# Shaping a minibinder for an HTH gntR-type domain-containing protein

The target is an HTH gntR-type domain-containing protein.

Target sequence: MPPSTTNNSKRPSVTEYLAQAIFSGHYRPGDLVPKEVDLSAQFSLNRSAVRSDIRQLVDAGIIERISGHGTRVRNFEAWNILDPQVTDWMTRYAAPNPDIQREILAFRLDVEPWVAMTAARRATARDLVAIEEAFDGMAREMNVAGSEVKRLHSDHDIAFHVAIFKATRNIVWSQLSHILRPSIYLLIEMSNESSTDPEASLERHRELMEAIRARQPQAAFRAAQAVLDGTAEALGIQPGDSILGGGLELPPSP

Starting binder: MIDKKNLTPEDKIHLKRFEEYKEAYKKGKISKRMFKKYLKSSIELGPYFSKASEIAAKEELKELD

Structure prediction before any mutation:
Amino acid sequence: MPPSTTNNSKRPSVTEYLAQAIFSGHYRPGDLVPKEVDLSAQFSLNRSAVRSDIRQLVDAGIIERISGHGTRVRNFEAWNILDPQVTDWMTRYAAPNPDIQREILAFRLDVEPWVAMTAARRATARDLVAIEEAFDGMAREMNVAGSEVKRLHSDHDIAFHVAIFKATRNIVWSQLSHILRPSIYLLIEMSNESSTDPEASLERHRELMEAIRARQPQAAFRAAQAVLDGTAEALGIQPGDSILGGGLELPPSP
Amino acid sequence: MIDKKNLTPEDKIHLKRFEEYKEAYKKGKISKRMFKKYLKSSIELGPYFSKASEIAAKEELKELD
């Protein structure tokens, strides 16, 4: 077995290797992954270490052990896509998937206006600072060409929306904010000319921030709708494609 | 060139996936960028799981430039 040749690991990680293989589409729901004994030999790890690594994927709902038959990739319905580790794997390994993006956007359209309304009521001073700092980062990184700079802008965009979810002071919405990362990061991958009106996008975000800061719940609701409508337009996705109004058939992981 | 007489069970699984993704790309169901990402992961993973898939991905990636 060749050792890992990746730059950041001194020892093999069975978890990351399997995550990459699964999220990149090499193993699909129903497929058997390599057996523990084979992984132990391939990665020069004892069986206990391999089981511990595999358990991370089991706990996330990605794979399941089958008595006497090995380990199998589970159907997508079982995947804990709100687990931060899973959303991180989605961000790093999966290619853009329009159907998943459509579902996440539908969720955001249905929920984020209420999140913004609640944040306007409940944000602490510290919460408002976090929202403002993220917005300032978005503004600084606007209009700069290059994929690395676009990722920095996306990091600030993610931080902006996450800060608003946290400002609701609602533990459920705070946890749901994990799904925002793959959604916003994948906009880079899907948008060819999304920068055609970055100033209008930034202004919509500014209006949302101001409504929350001013403690105006109705204005925050409408401003959040405007942000998400702009996102849907940029992606070519209709708001009526939400989970509430549409069926779901997920393609194999790209 | 892939040696079809000596395909492992893993080779068969991963070559089937490769053909599915190649067809999806040709039909326009996945983008060139998405197909390239799949091919690069095949190369990174291939030494551990499927040499045949690695070879197929390398050949296809050359043609996509």

All structures and binding outcomes here are computed predictions, not measurements.

## Around the target's Tyr17, His26 and Tyr27

Problem: Step 1 is Y48F, in the binder's second helix. Tyr48 rests against the target's Pro2 and Tyr17, and its backbone hydrogen-bonds to target Gln42. Is the binder predicted to be worse after this swap than the starting design?

Solution: No, it is predicted to bind better, and it becomes the running best. Phe48 keeps the backbone bond and nestles among target Tyr17, Gln42 and Phe43, a largely aromatic patch that may prefer a ring without a hydroxyl. The pose also shifts, bringing binder Tyr21 to the target's Ser24, Pro96 and Pro98, so the gain may not be purely local.

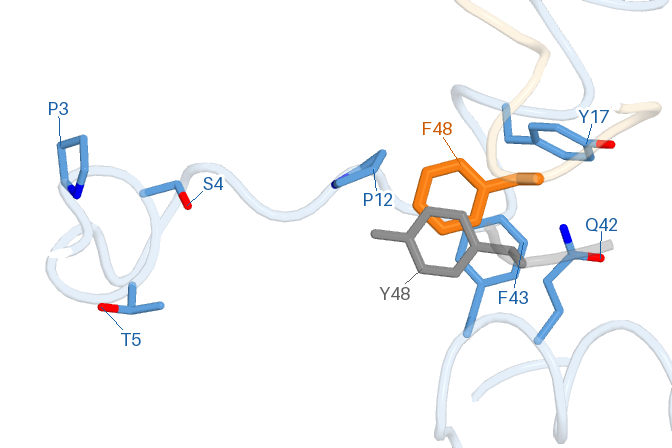
Y48F, with the old side chain in gray, the new one in orange and target residues, including Tyr17, Gln42 and Phe43, in blue. Dashes in these pictures mark polar contacts in a single prediction; the description keeps to bonds found in a majority of the models.

Problem: In the binder's first helix, Ile13 has no consistent contact with the target. Does I13H bring stronger predicted binding than the running best has?

Solution: Yes, stronger binding is predicted, and the swap stays. His13 hydrogen-bonds to the backbone of target His26 and lies against Tyr27 and Asp31. Its polar ring probably helps by offering a bond that isoleucine's hydrocarbon side chain cannot make.

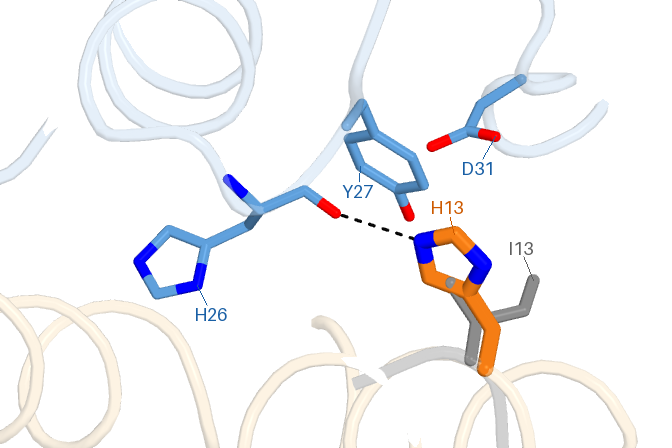
I13H beside target His26, Tyr27 and Asp31.

Problem: Step 3 pairs R33K and S41Y in the second helix. Arg33 touches target Met190 and forms a salt bridge with Glu193, while Ser41 hydrogen-bonds to target His26. Does the pair hurt or help modelled binding?

Solution: It helps, and both swaps carry forward. Lys33 keeps the salt bridge but leaves Met190. Tyr41 spreads across target Gln20, Ser24, Tyr93 and Pro96 and hydrogen-bonds to the backbone of Arg92, while binder Ser42 takes over bonding to His26. The large ring plausibly fills space that serine leaves empty, though this step cannot divide the credit.

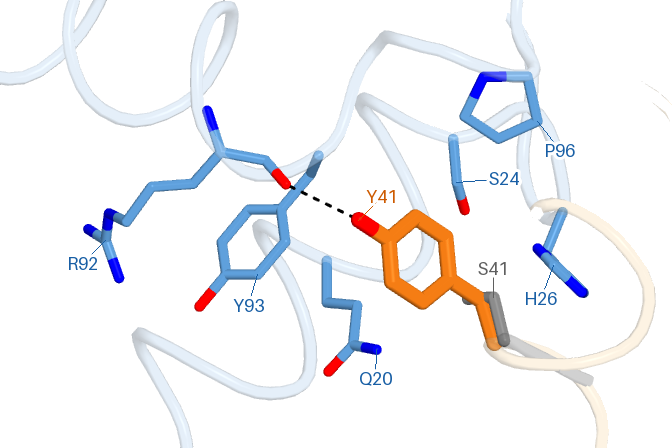
S41Y among target Gln20, Ser24, His26, Arg92, Tyr93 and Pro96.

Problem: The binder's His14, in the first helix, touches target His26 and Tyr27 and hydrogen-bonds to the latter. How is predicted binding affected by H14F?

Solution: It isn't, really, so the running best stands. Phe14 touches the same residues without the hydrogen bond, and binder Glu10 also loses its bond to Tyr27. New contacts may compensate: binder Phe49 meets Tyr27, and binder Lys33 bonds to the backbone of target Glu189.

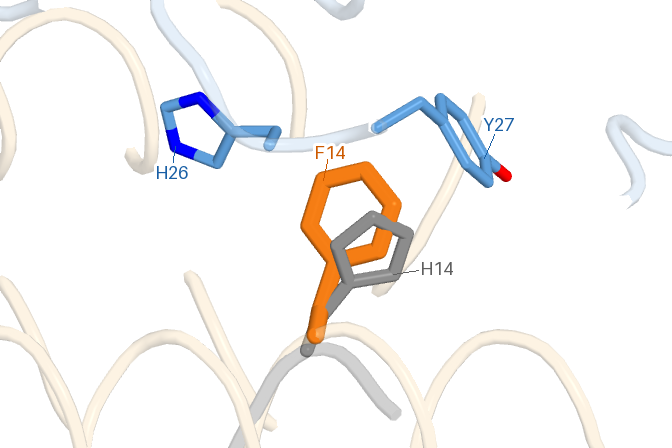
H14F next to target His26 and Tyr27.

## Charged positions and the binder's periphery

Problem: Step 5 combines E10V and E20P in the first helix. Glu10 hydrogen-bonds to target Tyr27, and Glu20 forms a salt bridge with target Arg28. Is the result expected to be a worse binder than the running best?

Solution: Yes, it is expected to bind worse, and neither swap is kept. Val10 only grazes Tyr27, and Pro20 makes no lasting contact. Either lost polar interaction could be responsible, as could proline's tendency to disturb a helix.

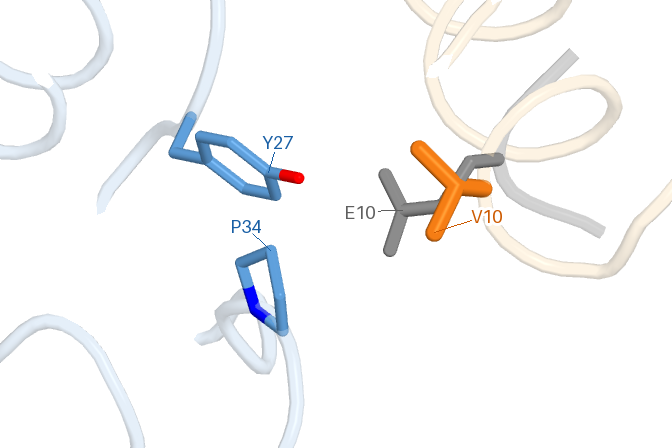
E10V near target Tyr27 and Pro34.

Problem: The binder's Glu44, in the second helix, hydrogen-bonds to target Gln20. Does E44P give stronger computed binding than the running best?

Solution: No, computed binding weakens sharply, and the swap is dropped. The variant cannot be placed reliably on the target, so there are no contacts to interpret. Proline lacks the backbone hydrogen that a helix relies on, and may distort the stretch carrying binder Tyr41 and Leu45.

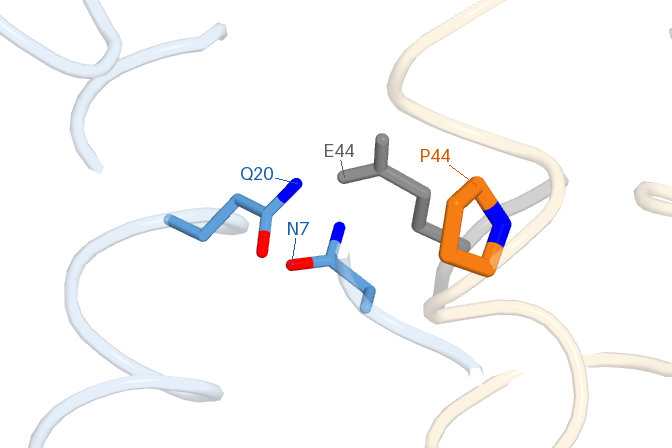
E44P laid onto the earlier design's pose, with target Asn7 and Gln20.

Problem: Step 7 makes E10R and A24R in the first helix. Glu10 bonds to target Tyr27, while Ala24 has no regular partner. Say whether these swaps hurt or help predicted binding.

Solution: They hurt, and both are set aside. Arg10 trades Tyr27 for target Pro34 and a salt bridge with Asp38. Arg24 pairs with target Asp99 but also sits near the positive Arg102. That repulsion may offset the new bridges, as may the loss of the bridge from binder Lys33 to target Glu193 and of contacts with target Ile243 and Leu244.

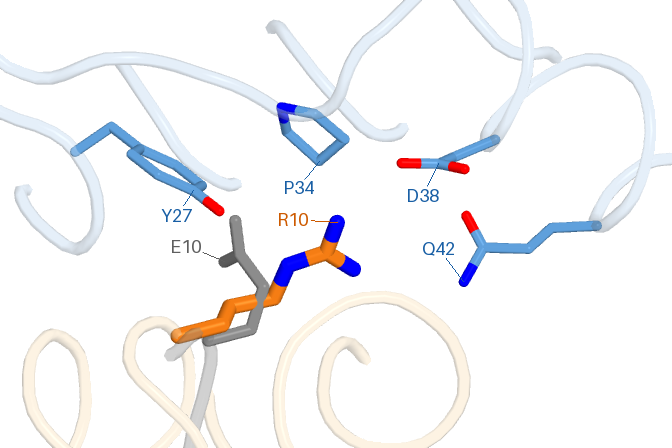
E10R with target Tyr27, Pro34, Asp38 and Gln42.

Problem: Asp65, at the binder's C-terminal tip, has no persistent contact with the target. How does D65N affect modelled binding?

Solution: Hardly at all, and the running best is unchanged. Asn65 finds no partner either. A few contacts shift elsewhere, but this charge probably lies too far from the interface to matter.

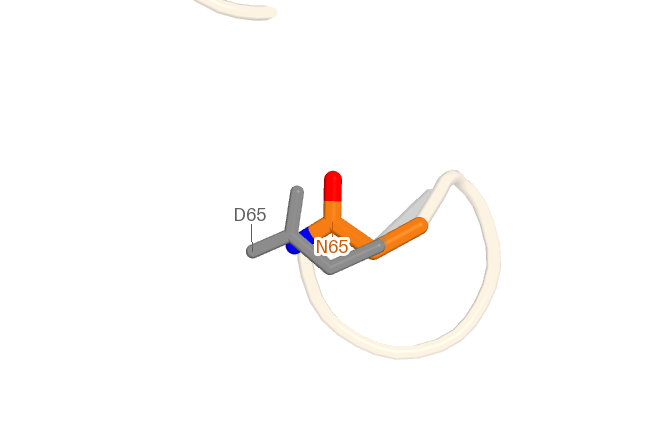
D65N, with no target residue close enough to draw.

Problem: Step 9 joins E20L in the first helix with F49W in the second. Glu20 pairs with target Arg28, and Phe49 leans on target Tyr17, Leu18 and Pro34. Is this binder predicted to be worse than the running best?

Solution: Yes, it is predicted to bind worse, so both swaps are discarded. Trp49 hydrogen-bonds to target Tyr17 and reaches Pro34, Asp38, Leu39 and Gln42, while Leu20 loses touch with the target. The missing Arg28 salt bridge, shared with step 5, is a reasonable suspect, but neither step isolates it.

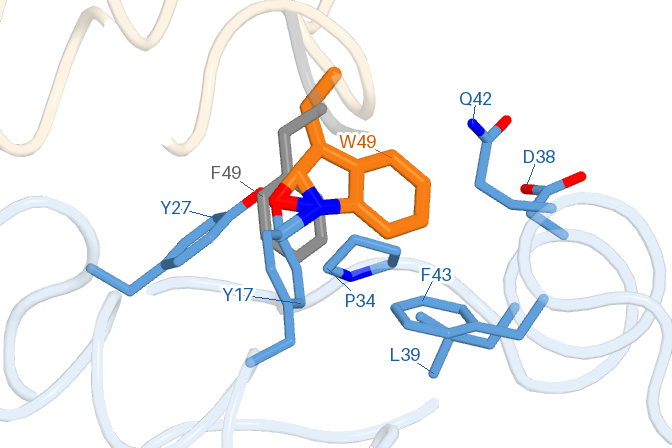
F49W among target Tyr17, Pro34, Asp38, Leu39 and Gln42.

## The target's Pro96 loop and the interface rim

Problem: The binder's Lys37, in the second helix, lies along target Ala95, Pro96 and Met190. Does K37E bring about stronger predicted binding than that of the running best?

Solution: Yes, predicted binding strengthens, and K37E joins the running best. Glu37 itself touches only Pro96, so its own contacts do not explain the gain. The benefit may come from the binder's nearby loop, where Ser31 now hydrogen-bonds to target Ser194 and settles against Leu235 with a backbone-to-backbone bond.

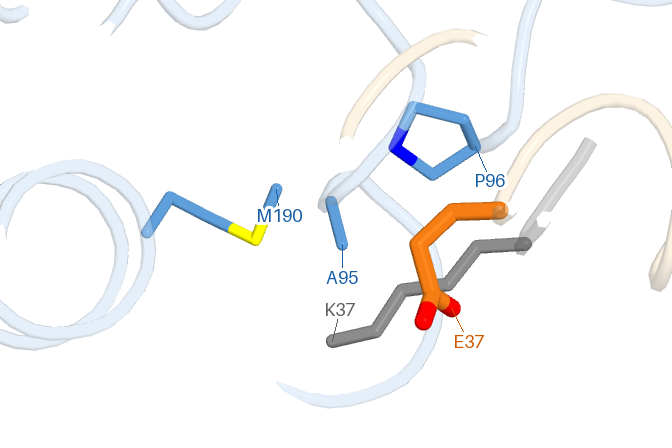
K37E beside target Ala95, Pro96 and Met190.

Problem: Pro47, in the binder's second helix, only brushes target Gln42. Does P47V hurt or help computed binding?

Solution: It hurts, so proline stays. Val47 is just as marginal a contact, but farther away binder Ser31 loses its bond to target Ser194 and its packing against Leu235, and binder Met34 leaves target Gln101. Proline may set a local backbone shape that positions the rest of the helix.

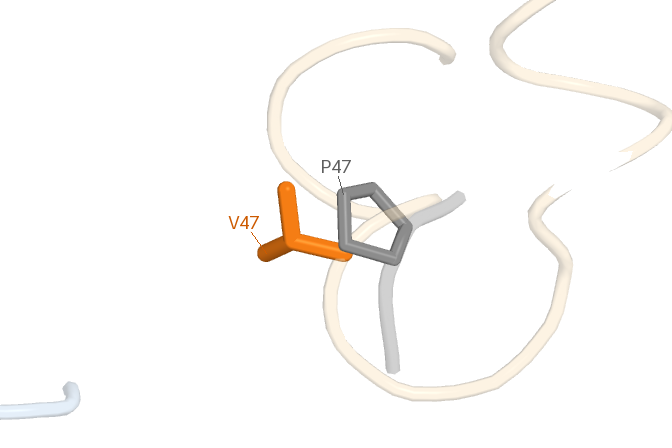
P47V, with no target residue near enough to appear.

Problem: Step 12 shortens the binder's Glu10, the first-helix partner of target Tyr27, while keeping its charge. How is predicted binding affected by E10D?

Solution: Negatively, and Glu10 is retained. Asp10 scarcely reaches Tyr27, and binder Ser31 loses its hold on target Ser194 and Leu235. Reach seems to matter, consistent with valine and arginine also losing the Tyr27 bond. Yet H14F loses that bond at no clear cost, so the changes at Ser31 may share the blame.

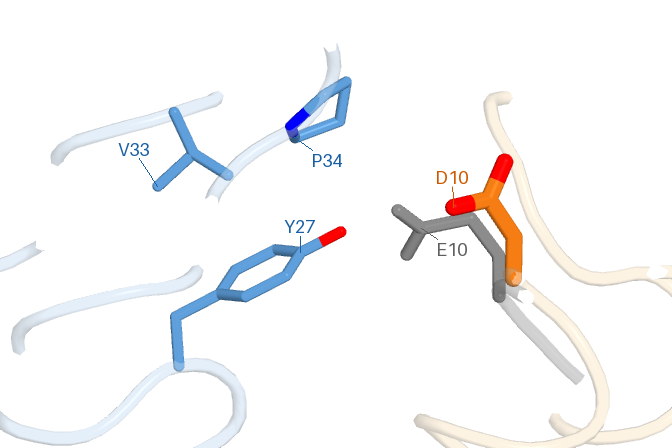
E10D near target Tyr27, Val33 and Pro34.

## The second helix's packing face and the adjoining loop

Problem: The binder's Leu45 sits among target Tyr17, Gln20, Ala21 and His26. Is the binder expected to be worse after L45M than the running best is?

Solution: Yes, weaker binding is expected, and leucine remains. Met45 has the same neighbours, but binder Ser42 loses its backbone bond to target His26, and contacts with target Ser194 and Gln101 disappear. Branched leucine may seat the helix more firmly than flexible methionine does.

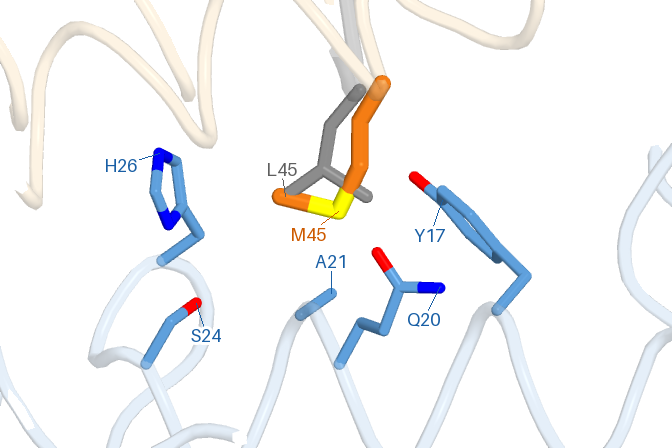
L45M among target Tyr17, Gln20, Ala21 and His26.

Problem: Near the start of the second helix, binder Met34 reaches target Pro96, Pro98, Gln101 and Leu235. Does M34L produce stronger modelled binding than the running best?

Solution: No, modelled binding is far weaker, and the swap is rejected. Leu34 keeps the prolines but misses Gln101 and Leu235. Both side chains are hydrophobic, so the likely difference is shape: methionine's longer, unbranched chain can span separate stretches of the target.

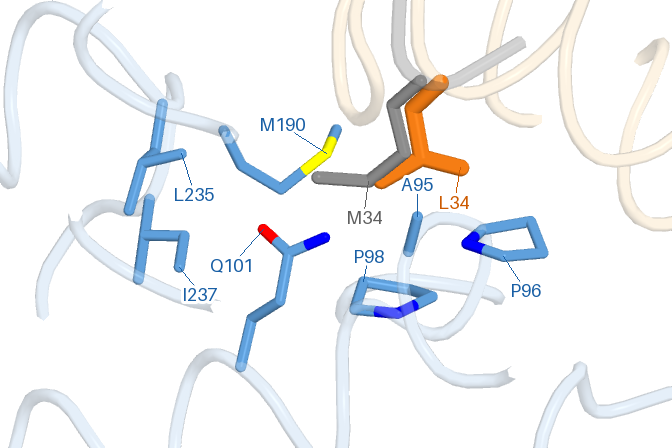
M34L with target Pro96, Pro98, Gln101 and Leu235.

Problem: The binder's Tyr41 covers target Gln20, Ser24, Tyr93 and Pro96 and bonds to the backbone of Arg92. Say whether Y41L hurts or helps predicted binding.

Solution: It hurts badly, so tyrosine stays. Leu41 retains only Gln20 and Pro96, and its side chain cannot hydrogen-bond. This single swap supports the idea that Tyr41 matters in step 3, though it does not separate the value of the ring from that of the hydroxyl.

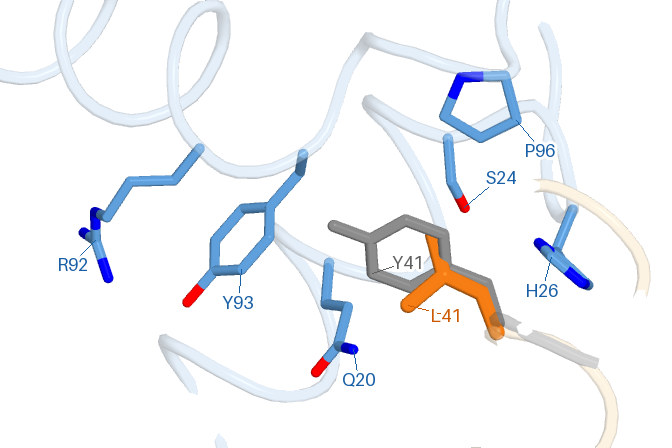
Y41L among target Gln20, Ser24, Arg92, Tyr93 and Pro96.

Problem: One helical turn away, binder Tyr38 rests against target His26. What does Y38I do to computed binding?

Solution: It weakens it greatly, and the swap is not kept. Ile38 touches target Pro96 and bonds to His26 through its backbone, but no longer packs against it. Binder Ser42 loses its backbone bond to His26, and binder Tyr21 moves its hydrogen bond from target Pro96 to Gly25. The flat ring probably supports this network in a way that branched isoleucine cannot.

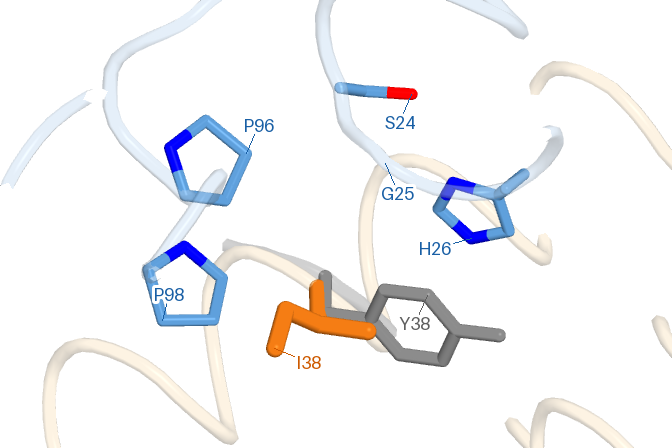
Y38I near target Gly25, His26 and Pro96.

Problem: Step 17 combines M34F and F48H. Met34 contacts target Pro96, Pro98, Gln101 and Leu235, while Phe48 contacts target Pro12, Tyr17, Gln42 and Phe43. Is this variant predicted to bind worse than the running best?

Solution: Yes, the prediction is worse, and neither swap carries forward. Phe34 keeps methionine's partners and adds target Met190 and Ile237, but binder Ser31 lets go of target Ser194 and Leu235. His48 gains a backbone bond to Tyr17 while losing Pro12 and Gln42. Crowding at position 34, added polarity at 48, or both could explain the loss.

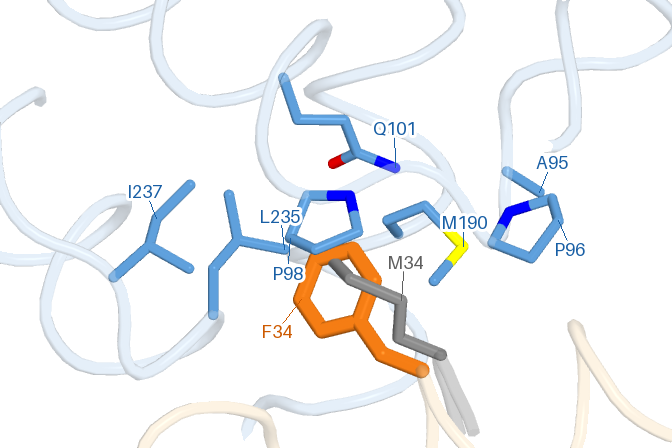
M34F among target Pro96, Pro98, Gln101, Met190, Leu235 and Ile237.

Problem: In the loop before the second helix, binder Ser31 hydrogen-bonds to target Ser194 and meets Leu235 backbone to backbone. Does S31K lead to stronger predicted binding than the running best has?

Solution: No, predicted binding weakens, and serine stays. Lys31 bonds to the backbones of target Glu233 and Ala234 and touches Leu235 and Gly236, but gives up serine's hydrogen bonds. Binder Met34 also loses target Gln101. A small side chain probably lets the backbones approach more closely.

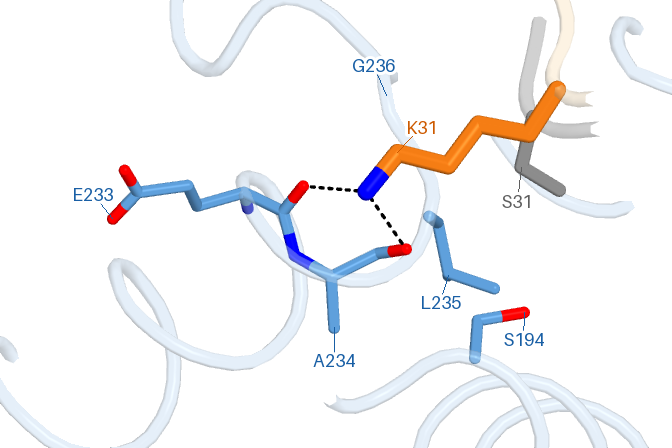
S31K with target Ser194, Glu233, Ala234, Leu235 and Gly236.

## The whole interface

The best design overall carries I13H, R33K, K37E, S41Y and Y48F. It is predicted to bind far better than the starting design, and its interface is modelled with confidence.

Final binder: MIDKKNLTPEDKHHLKRFEEYKEAYKKGKISKKMFKEYLKYSIELGPFFSKASEIAAKEELKELD

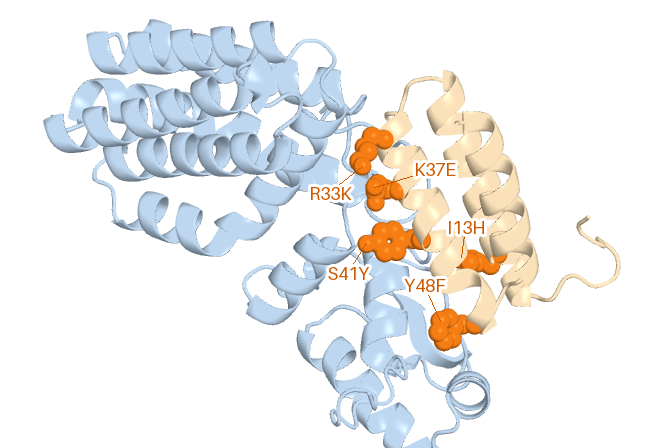
The final complex, with the target in pale blue, the binder in pale orange and the side chains that differ from the start as orange spheres.

The predictions favor a binder whose second helix fits closely against the target's His26 and Pro96 regions. The clearest preferences are for a long, unbranched methionine at binder position 34 and tyrosines at 38 and 41. Farther along, leucine at 45 and phenylalanine at 48 suit the surface around target Tyr17.

Around that core, the predictions favor polar groups with suitable reach: histidine at binder position 13 for the target's His26 backbone, glutamate at 10 for Tyr27, a small serine at 31 for Ser194 and Leu235, and probably glutamate at 20 for Arg28. Glutamate is preferred to lysine at 37, and proline to valine at 47, apparently for indirect reasons. Positions 14 and 65 tolerate the swaps tried.

The changes to avoid most, by these predictions, are proline at binder position 44 and branched aliphatic side chains at 34, 38 or 41. Extra bulk and new salt bridges are no guarantee of better predicted binding when they come with the loss of established polar contacts.